Engineer: The target is a bacterial DUF3788 family protein.

Target sequence: MDERPFSDKTIQPSDEDIKRILNKSYIYYSELNILANQFKKEWHFSKSSGWMLKVHNGKKALFYLIPLNNSFIISLTLREQEKSEFISNNNLIELHNQIKNAKKYSEGFALKFEISDNESFLPLKTLIDELIVKRLQF

Starting antibody Fv: VH: QVQLVQSGAEVKKPGSSVKVSCKASGYSITDGTIHWVRQAPGQGLEWIGYIVAGYGITEYNQKFKDKATITADESTNTAYMELSSLRSEDTAVYYCARDIVPLHYWGQGTLVTVSS VL: DIQMTQSPSTLSASVGDRVTITCSASSSVNYVHWYQQKPGKAPKLLIYTTNNLESGVPARFSGSGSGTEFTLTISSLQPDDFATYYCHQSFLQPYTFGQGTKVEVK

Modelled complex:
Amino acid sequence: MDERPFSDKTIQPSDEDIKRILNKSYIYYSELNILANQFKKEWHFSKSSGWMLKVHNGKKALFYLIPLNNSFIISLTLREQEKSEFISNNNLIELHNQIKNAKKYSEGFALKFEISDNESFLPLKTLIDELIVKRLQF
Amino acid sequence: QVQLVQSGAEVKKPGSSVKVSCKASGYSITDGTIHWVRQAPGQGLEWIGYIVAGYGITEYNQKFKDKATITADESTNTAYMELSSLRSEDTAVYYCARDIVPLHYWGQGTLVTVSS
Amino acid sequence: DIQMTQSPSTLSASVGDRVTITCSASSSVNYVHWYQQKPGKAPKLLIYTTNNLESGVPARFSGSGSGTEFTLTISSLQPDDFATYYCHQSFLQPYTFGQGTKVEVK
Repeated sequence: MDERPFSDKTIQPSDEDIKRILNKSYIYYSELNILANQFKKEWHFSKSSGWMLKVHNGKKALFYLIPLNNSFIISLTLREQEKSEFISNNNLIELHNQIKNAKKYSEGFALKFEISDNESFLPLKTLIDELIVKRLQF
Repeated sequence: QVQLVQSGAEVKKPGSSVKVSCKASGYSITDGTIHWVRQAPGQGLEWIGYIVAGYGITEYNQKFKDKATITADESTNTAYMELSSLRSEDTAVYYCARDIVPLHYWGQGTLVTVSS
Repeated sequence: DIQMTQSPSTLSASVGDRVTITCSASSSVNYVHWYQQKPGKAPKLLIYTTNNLESGVPARFSGSGSGTEFTLTISSLQPDDFATYYCHQSFLQPYTFGQGTKVEVK
């Protein structure tokens, strides 16, 4: 899963490219992409990651998505308050240890997930849903 | 106060179409999503689809993709659902609802009756 | 498609009873939402994300569960609680509701 299928900076991935490369994992990407339509989406290229999708509503990214063969990576950072609230949120119990142990950077507490099936997607979708609610403030 | 107010009941003949409106107040429909849900007489709730009005993006339950067309008009803060090629089994109450995660706010429902 | 199955379909109860409604998903979901519906009215959100009470909903309502099994509990049934209840998943499209549980006077 280390090979970056979208490594040519001159060719941004199309949705058809994404569907073909992700294969059975495309359904999870599709759910996140639909949620992301409520936010700004930008494709970015870097030499180290290849093409990645940035999803944001202002200066701080909600998450980054890096497509792989049959899977994708989600990277995000939590603010201090978000970390504190989420480690006591019973819907996120599966992630409590990962959140508690997240490495702190200047932008916040970093979390990384590789998504390839329902088991890996379920806790991530829960985290993204909770984060959206927190940051959009009904 | 967030409110969703739907257009009034409709009686339609088989083969015709109907366009149900859902007018939002207390917020802009470009903020989030409007879902459509139906309830046939004496039956449960069935998700039809949604629109992200700010981007004009729609998704449909596969069951309804050839039946329903969801649109929105930012200038009137109103979402619409058009049902085509009406049949008697399309008789139902049709709800619009606003949500990002759960369906927090619901319209009052629009009864569409299809009869000859 | 993720099918949501509620049990029981109909429940007869008296004021003061503890009422429990179950919702089973055909595959794991991250959480469910619960709605109350009275005849001629739109559904009303009671509980979101399994266990969070919507504003203005009485504390006698609670939710629990994970994976494929979820419950709605009314600790002491009140006259206002005779209604139909629906669970709802928004984990994967198509988003689906349970078939409903009617709570009626014994």

Analyst: Every structure and binding outcome here is a prediction, with no affinity measurement behind it.

Engineer: Numbering each chain sequentially, with H: for heavy, L: for light and no prefix for the target, what does L:F91W do?

Analyst: Predicted binding is sharply reduced. In CDR-L3, L:F91 rests against F121, L122 and K125 on a target helix. With tryptophan, the antibody has no reliable placement, so the larger ring may not fit there. The starting design remains the baseline.

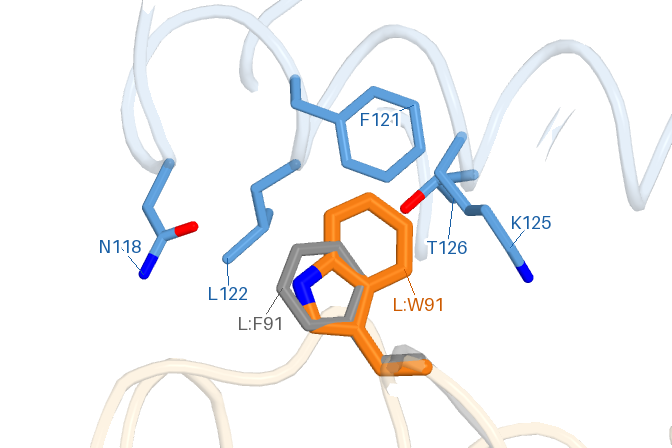
L:F91W is overlaid on the earlier pose near N118, F121, L122, K125 and T126, with the old side chain gray, the new one orange and target residues blue. Each close-up shows one of several predicted models, with close polar atoms joined by dashes; the discussion ignores those that don't recur across predictions.

Engineer: What about L:L92W, next door?

Analyst: This variant ranks far lower, so leucine stays. L:L92 nestles against the aromatic rings of Y28 and F121, whereas the tryptophan complex is too uncertain to assign contacts. Excess bulk is a plausible cause.

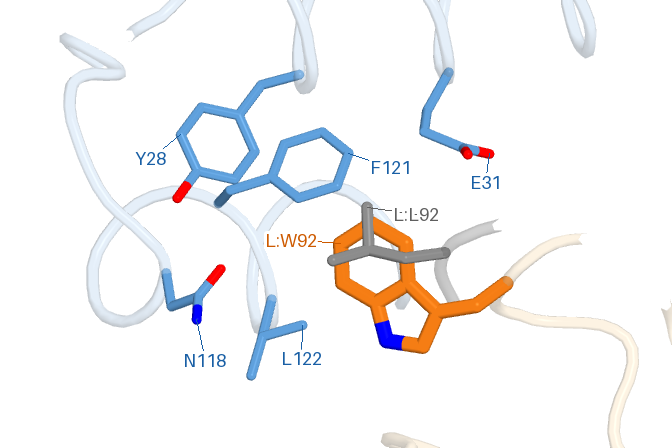
L:L92W is shown with target residues Y28, E31, N118, F121 and L122.

Engineer: How does H:E59R fare in CDR-H2?

Analyst: It greatly reduces predicted binding and is dropped. H:E59 has no consistent contact with the target, and the arginine variant yields no dependable pose. The edit reverses a charge, but the contacts don't explain the loss.

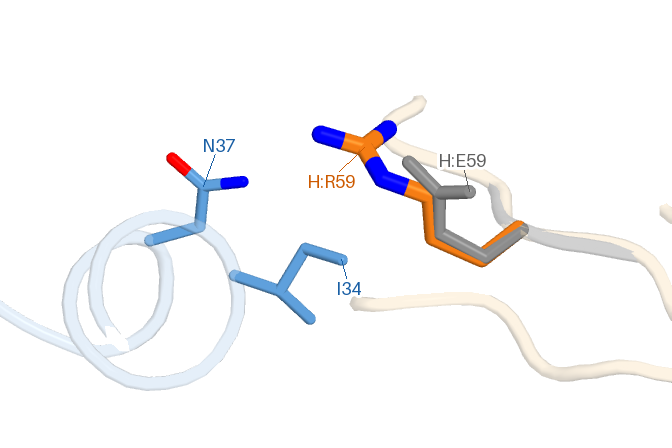
H:E59R is superimposed on the earlier pose beside target residues I34 and N37.

Engineer: And L:F91I?

Analyst: It ranks far below the baseline, which keeps phenylalanine. Isoleucine is still hydrophobic, yet no trustworthy binding arrangement emerges. Since tryptophan also fares badly, the F121, L122 and K125 patch seems to suit a flat ring of phenylalanine's size.

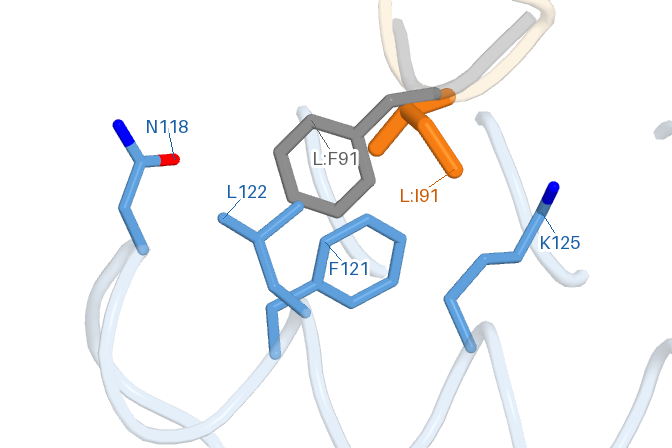
L:F91I appears with target residues N118, F121, L122 and K125.

Engineer: What happens with L:N52K in CDR-L2?

Analyst: Predicted binding is improved, and this variant becomes the baseline. The asparagine has no lasting partner on the target, while lysine forms a salt bridge with E130. Its longer, positively charged side chain probably helps by reaching a carboxylate that asparagine leaves unused.

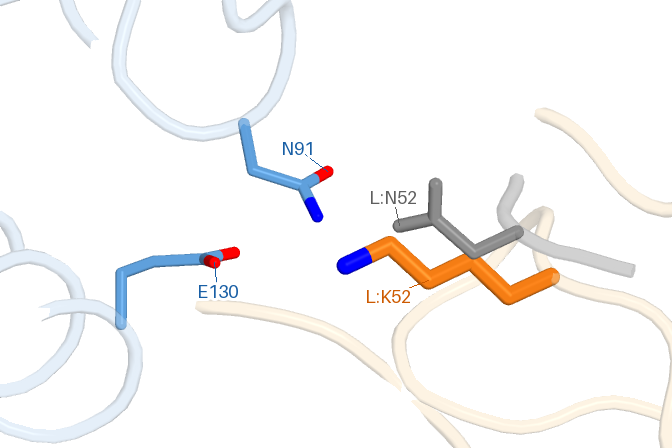
L:N52K is drawn beside target residues N91 and E130.

Engineer: On that baseline, what does L:L92F give?

Analyst: A large reduction in predicted binding, so it isn't kept. Phenylalanine might seem a natural partner for Y28 and F121, which the leucine touches, but the antibody's position becomes uncertain. Together with the tryptophan result, this suggests that the site accommodates a branched aliphatic side chain better than a rigid aromatic one.

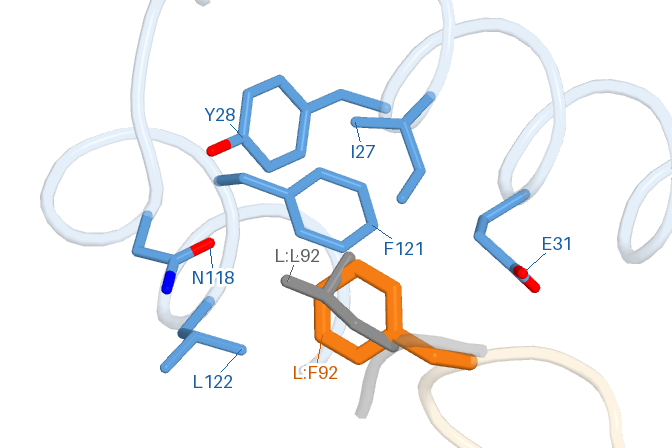
L:L92F is shown among target residues I27, Y28, E31, N118, F121 and L122.

Engineer: How about L:Y31L in CDR-L1?

Analyst: It ranks far higher and joins L:N52K in the baseline. The tyrosine lies against T126 and D129 and hydrogen-bonds to D129. Leucine gives up that bond and fits against N91, T126 and D129. Elsewhere, H:D99 now meets Q38 and H:P102 meets F138, while L:N30 gains contact with K125 and loses a hydrogen bond to T126. The smaller side chain may let both chains settle more snugly, outweighing the lost bonds.

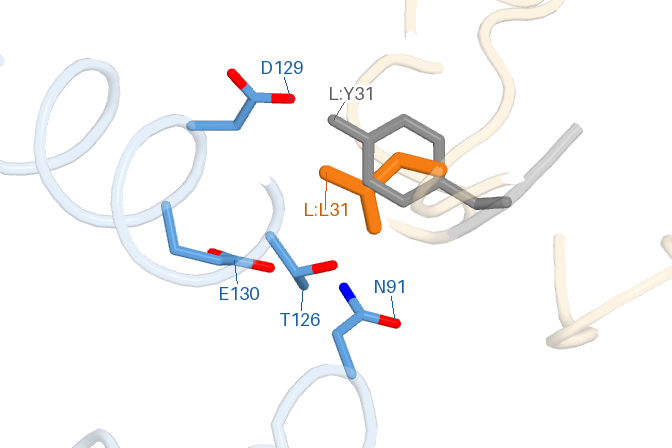
L:Y31L appears alongside target residues N91, T126, D129 and E130.

Engineer: What is the effect of H:Y50F in CDR-H2?

Analyst: Predicted binding is reduced, so tyrosine stays. Either ring touches I34, and the differences lie elsewhere. The H:D99, H:P102 and L:N30 contacts that arrive with L:Y31L disappear. Instead, H:I100 meets F138, and L:N30 hydrogen-bonds to E94 and T126. The hydroxyl may help maintain the antibody's seating, although it has no evident bonding partner on the target.

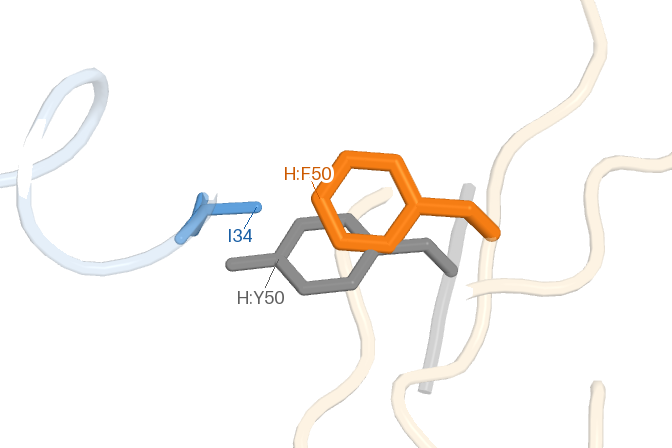
H:Y50F is shown next to target residue I34.

Engineer: And the same substitution in the light-chain framework, L:Y48F?

Analyst: Predicted binding is essentially unchanged, and the baseline keeps tyrosine. Both rings lie against V133 and F138. The hydroxyl appears dispensable here, as one might expect beside hydrophobic partners.

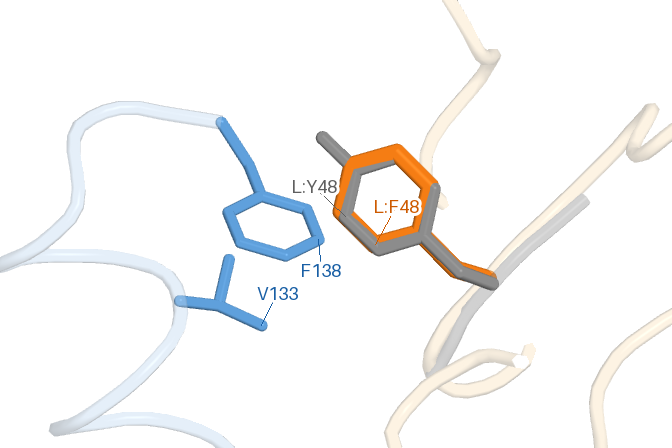
L:Y48F is drawn with target residues V133 and F138.

Engineer: Where does L:Y95P in CDR-L3 rank?

Analyst: About level with the baseline, and it isn't carried forward. Tyrosine touches E31 and hydrogen-bonds to it, whereas proline makes no persistent target contact. The antibody also shifts: H:T33 hydrogen-bonds to Q38, H:Y50 and H:V52 move onto Q38 from I34 and N37 respectively, and H:Y55 leaves K41. The new interactions around Q38 may offset the losses.

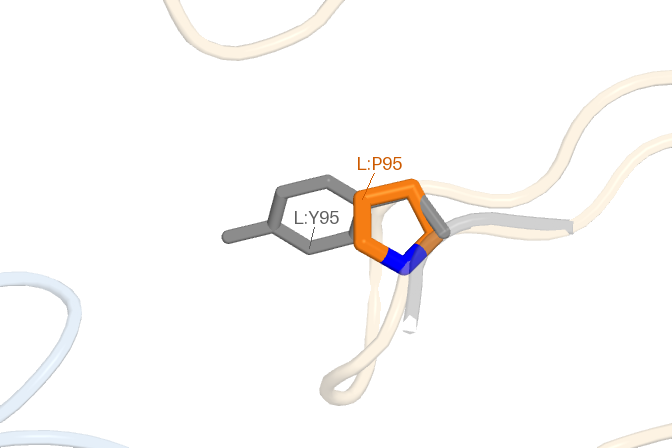
L:Y95P is shown with the old binder overlaid on the new pose and no target residue near enough to draw.

Engineer: What does L:L92G do?

Analyst: It reduces predicted binding, so leucine is retained. In this baseline, L:L92 sits against Y28, E31 and F121, while glycine only grazes E31. H:D99 also loses Q38, and L:N30 loses K125. Removing the side chain probably sacrifices useful packing and may loosen the loop. With the aromatic variants, this points to a preference for intermediate size.

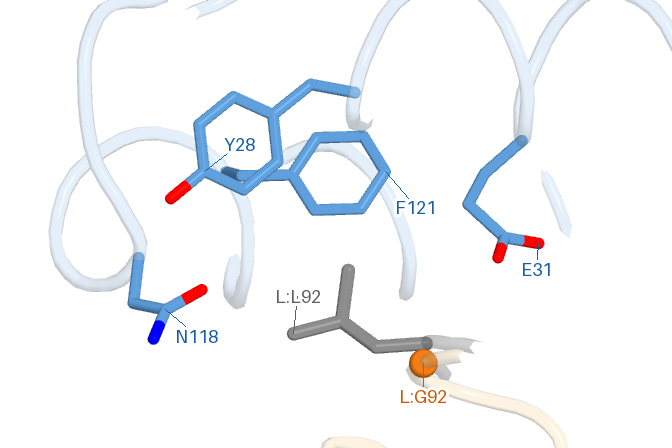
L:L92G appears with target residues Y28, E31, N118 and F121.

Engineer: How does H:G32S in CDR-H1 compare?

Analyst: It ranks about the same, leaving the baseline as it is. Glycine only brushes N37 and Q38, and serine finds no regular partner. Elsewhere, H:Y55 loses K41, and L:N30 trades its K125 contact and D129 hydrogen bond for hydrogen bonds to E94 and T126. The position looks peripheral, and those exchanges may roughly cancel.

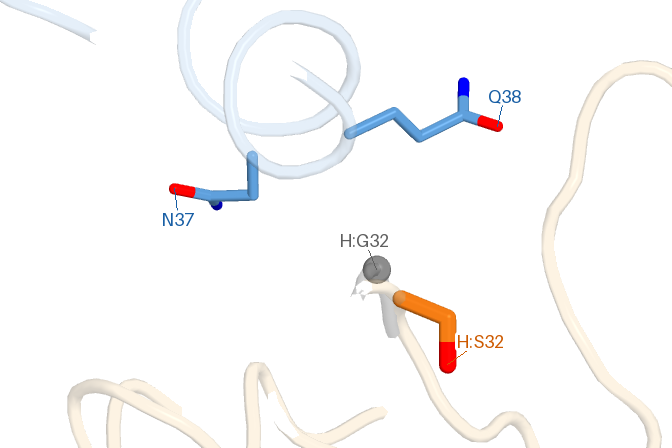
H:G32S is shown near target residues N37 and Q38.

Engineer: What about L:Y48N?

Analyst: Predicted binding is greatly reduced, and the edit is discarded. Where tyrosine covers V133 and F138, asparagine scarcely reaches V133. CDR-H3 contacts change too: H:D99 loses Q38 and H:P102 loses F138, while H:I100 picks up F138 and H:V101 picks up I132. Because phenylalanine is tolerated, the likely problem is that a short polar side chain cannot replace a ring over this hydrophobic patch.

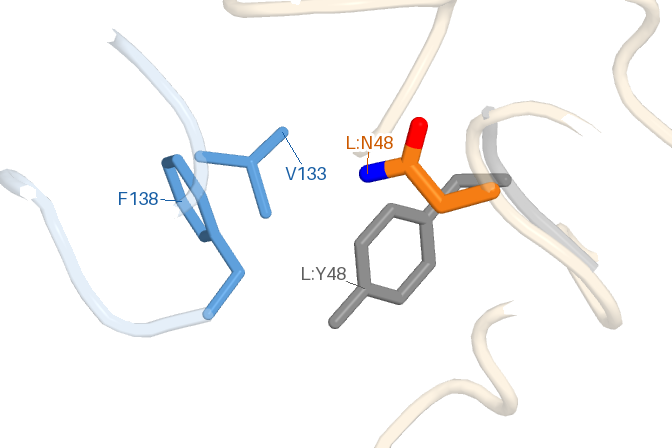
L:Y48N is drawn beside target residues V133 and F138.

Engineer: And L:K52R?

Analyst: That variant ranks lower, so lysine stays. Arginine keeps the E130 salt bridge and adds contact with V133, and L:Y95 gains I34. However, L:N51 loses its hydrogen bond to N91, and L:N30 switches from K125 and D129 to hydrogen bonds with E94 and T126. The same switch accompanies the neutral H:G32S, so it is unlikely to explain the drop alone. The broader arginine tip may disturb the fit around N91.

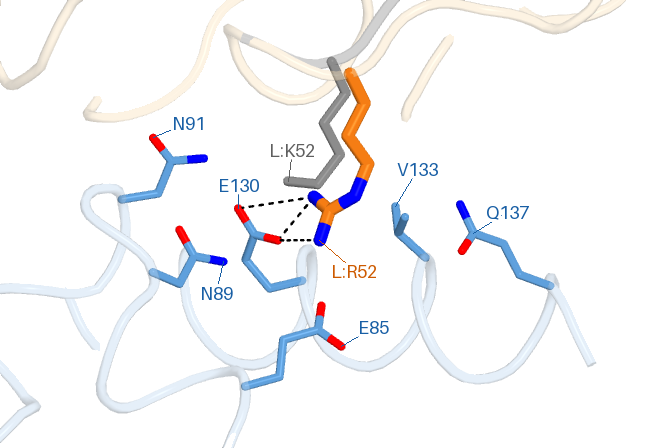
L:K52R is shown with target residues E85, N89, N91, E130, V133 and Q137.

Engineer: Which design is best overall?

Analyst: The one carrying L:Y31L+L:N52K. It ranks far above the start, and its interface is predicted with confidence.

Final sequence: VH: QVQLVQSGAEVKKPGSSVKVSCKASGYSITDGTIHWVRQAPGQGLEWIGYIVAGYGITEYNQKFKDKATITADESTNTAYMELSSLRSEDTAVYYCARDIVPLHYWGQGTLVTVSS VL: DIQMTQSPSTLSASVGDRVTITCSASSSVNLVHWYQQKPGKAPKLLIYTTNKLESGVPARFSGSGSGTEFTLTISSLQPDDFATYYCHQSFLQPYTFGQGTKVEVK

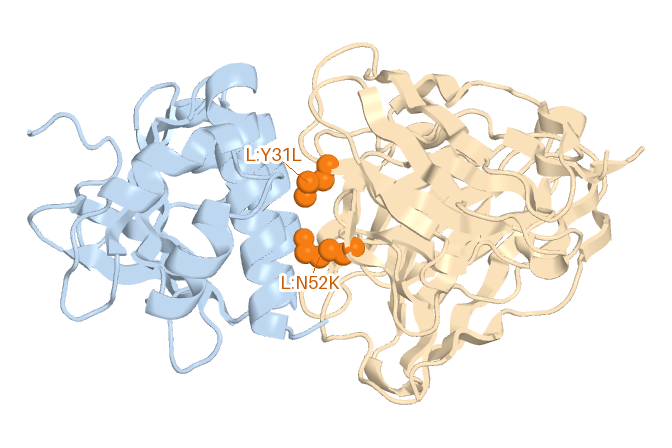
The whole final complex shows the target in pale blue and the binder in pale orange, with the side chains changed by L:Y31L+L:N52K as orange spheres.

Engineer: So what does this target want from a binder?

Analyst: The predictions favor closely sized hydrophobic side chains on the light chain. That means phenylalanine at L:91 against F121, L122 and K125, leucine at L:92 against Y28, E31 and F121, and leucine at L:31 against N91, T126 and D129. At L:48, either tyrosine or phenylalanine covers V133 and F138. They also favor lysine at L:52, paired with E130.

Around these positions, modelled hydrogen bonds link CDR-L1 to D129, CDR-L2 to N91, and CDR-L3 to E31 and K125. On the heavy chain, tyrosine is preferred over phenylalanine at H:50 beside I34, and CDR-H3 reaches L35, Q38, D129 and F138. H:G32S and L:Y95P are tolerated without gain.

The predictions argue against tryptophan or isoleucine at L:91, bulky aromatics or glycine at L:92, asparagine at L:48, and arginine at L:52 or H:59. They favor matching shape as well as chemistry, since keeping a side chain hydrophobic or positively charged does not by itself preserve predicted binding.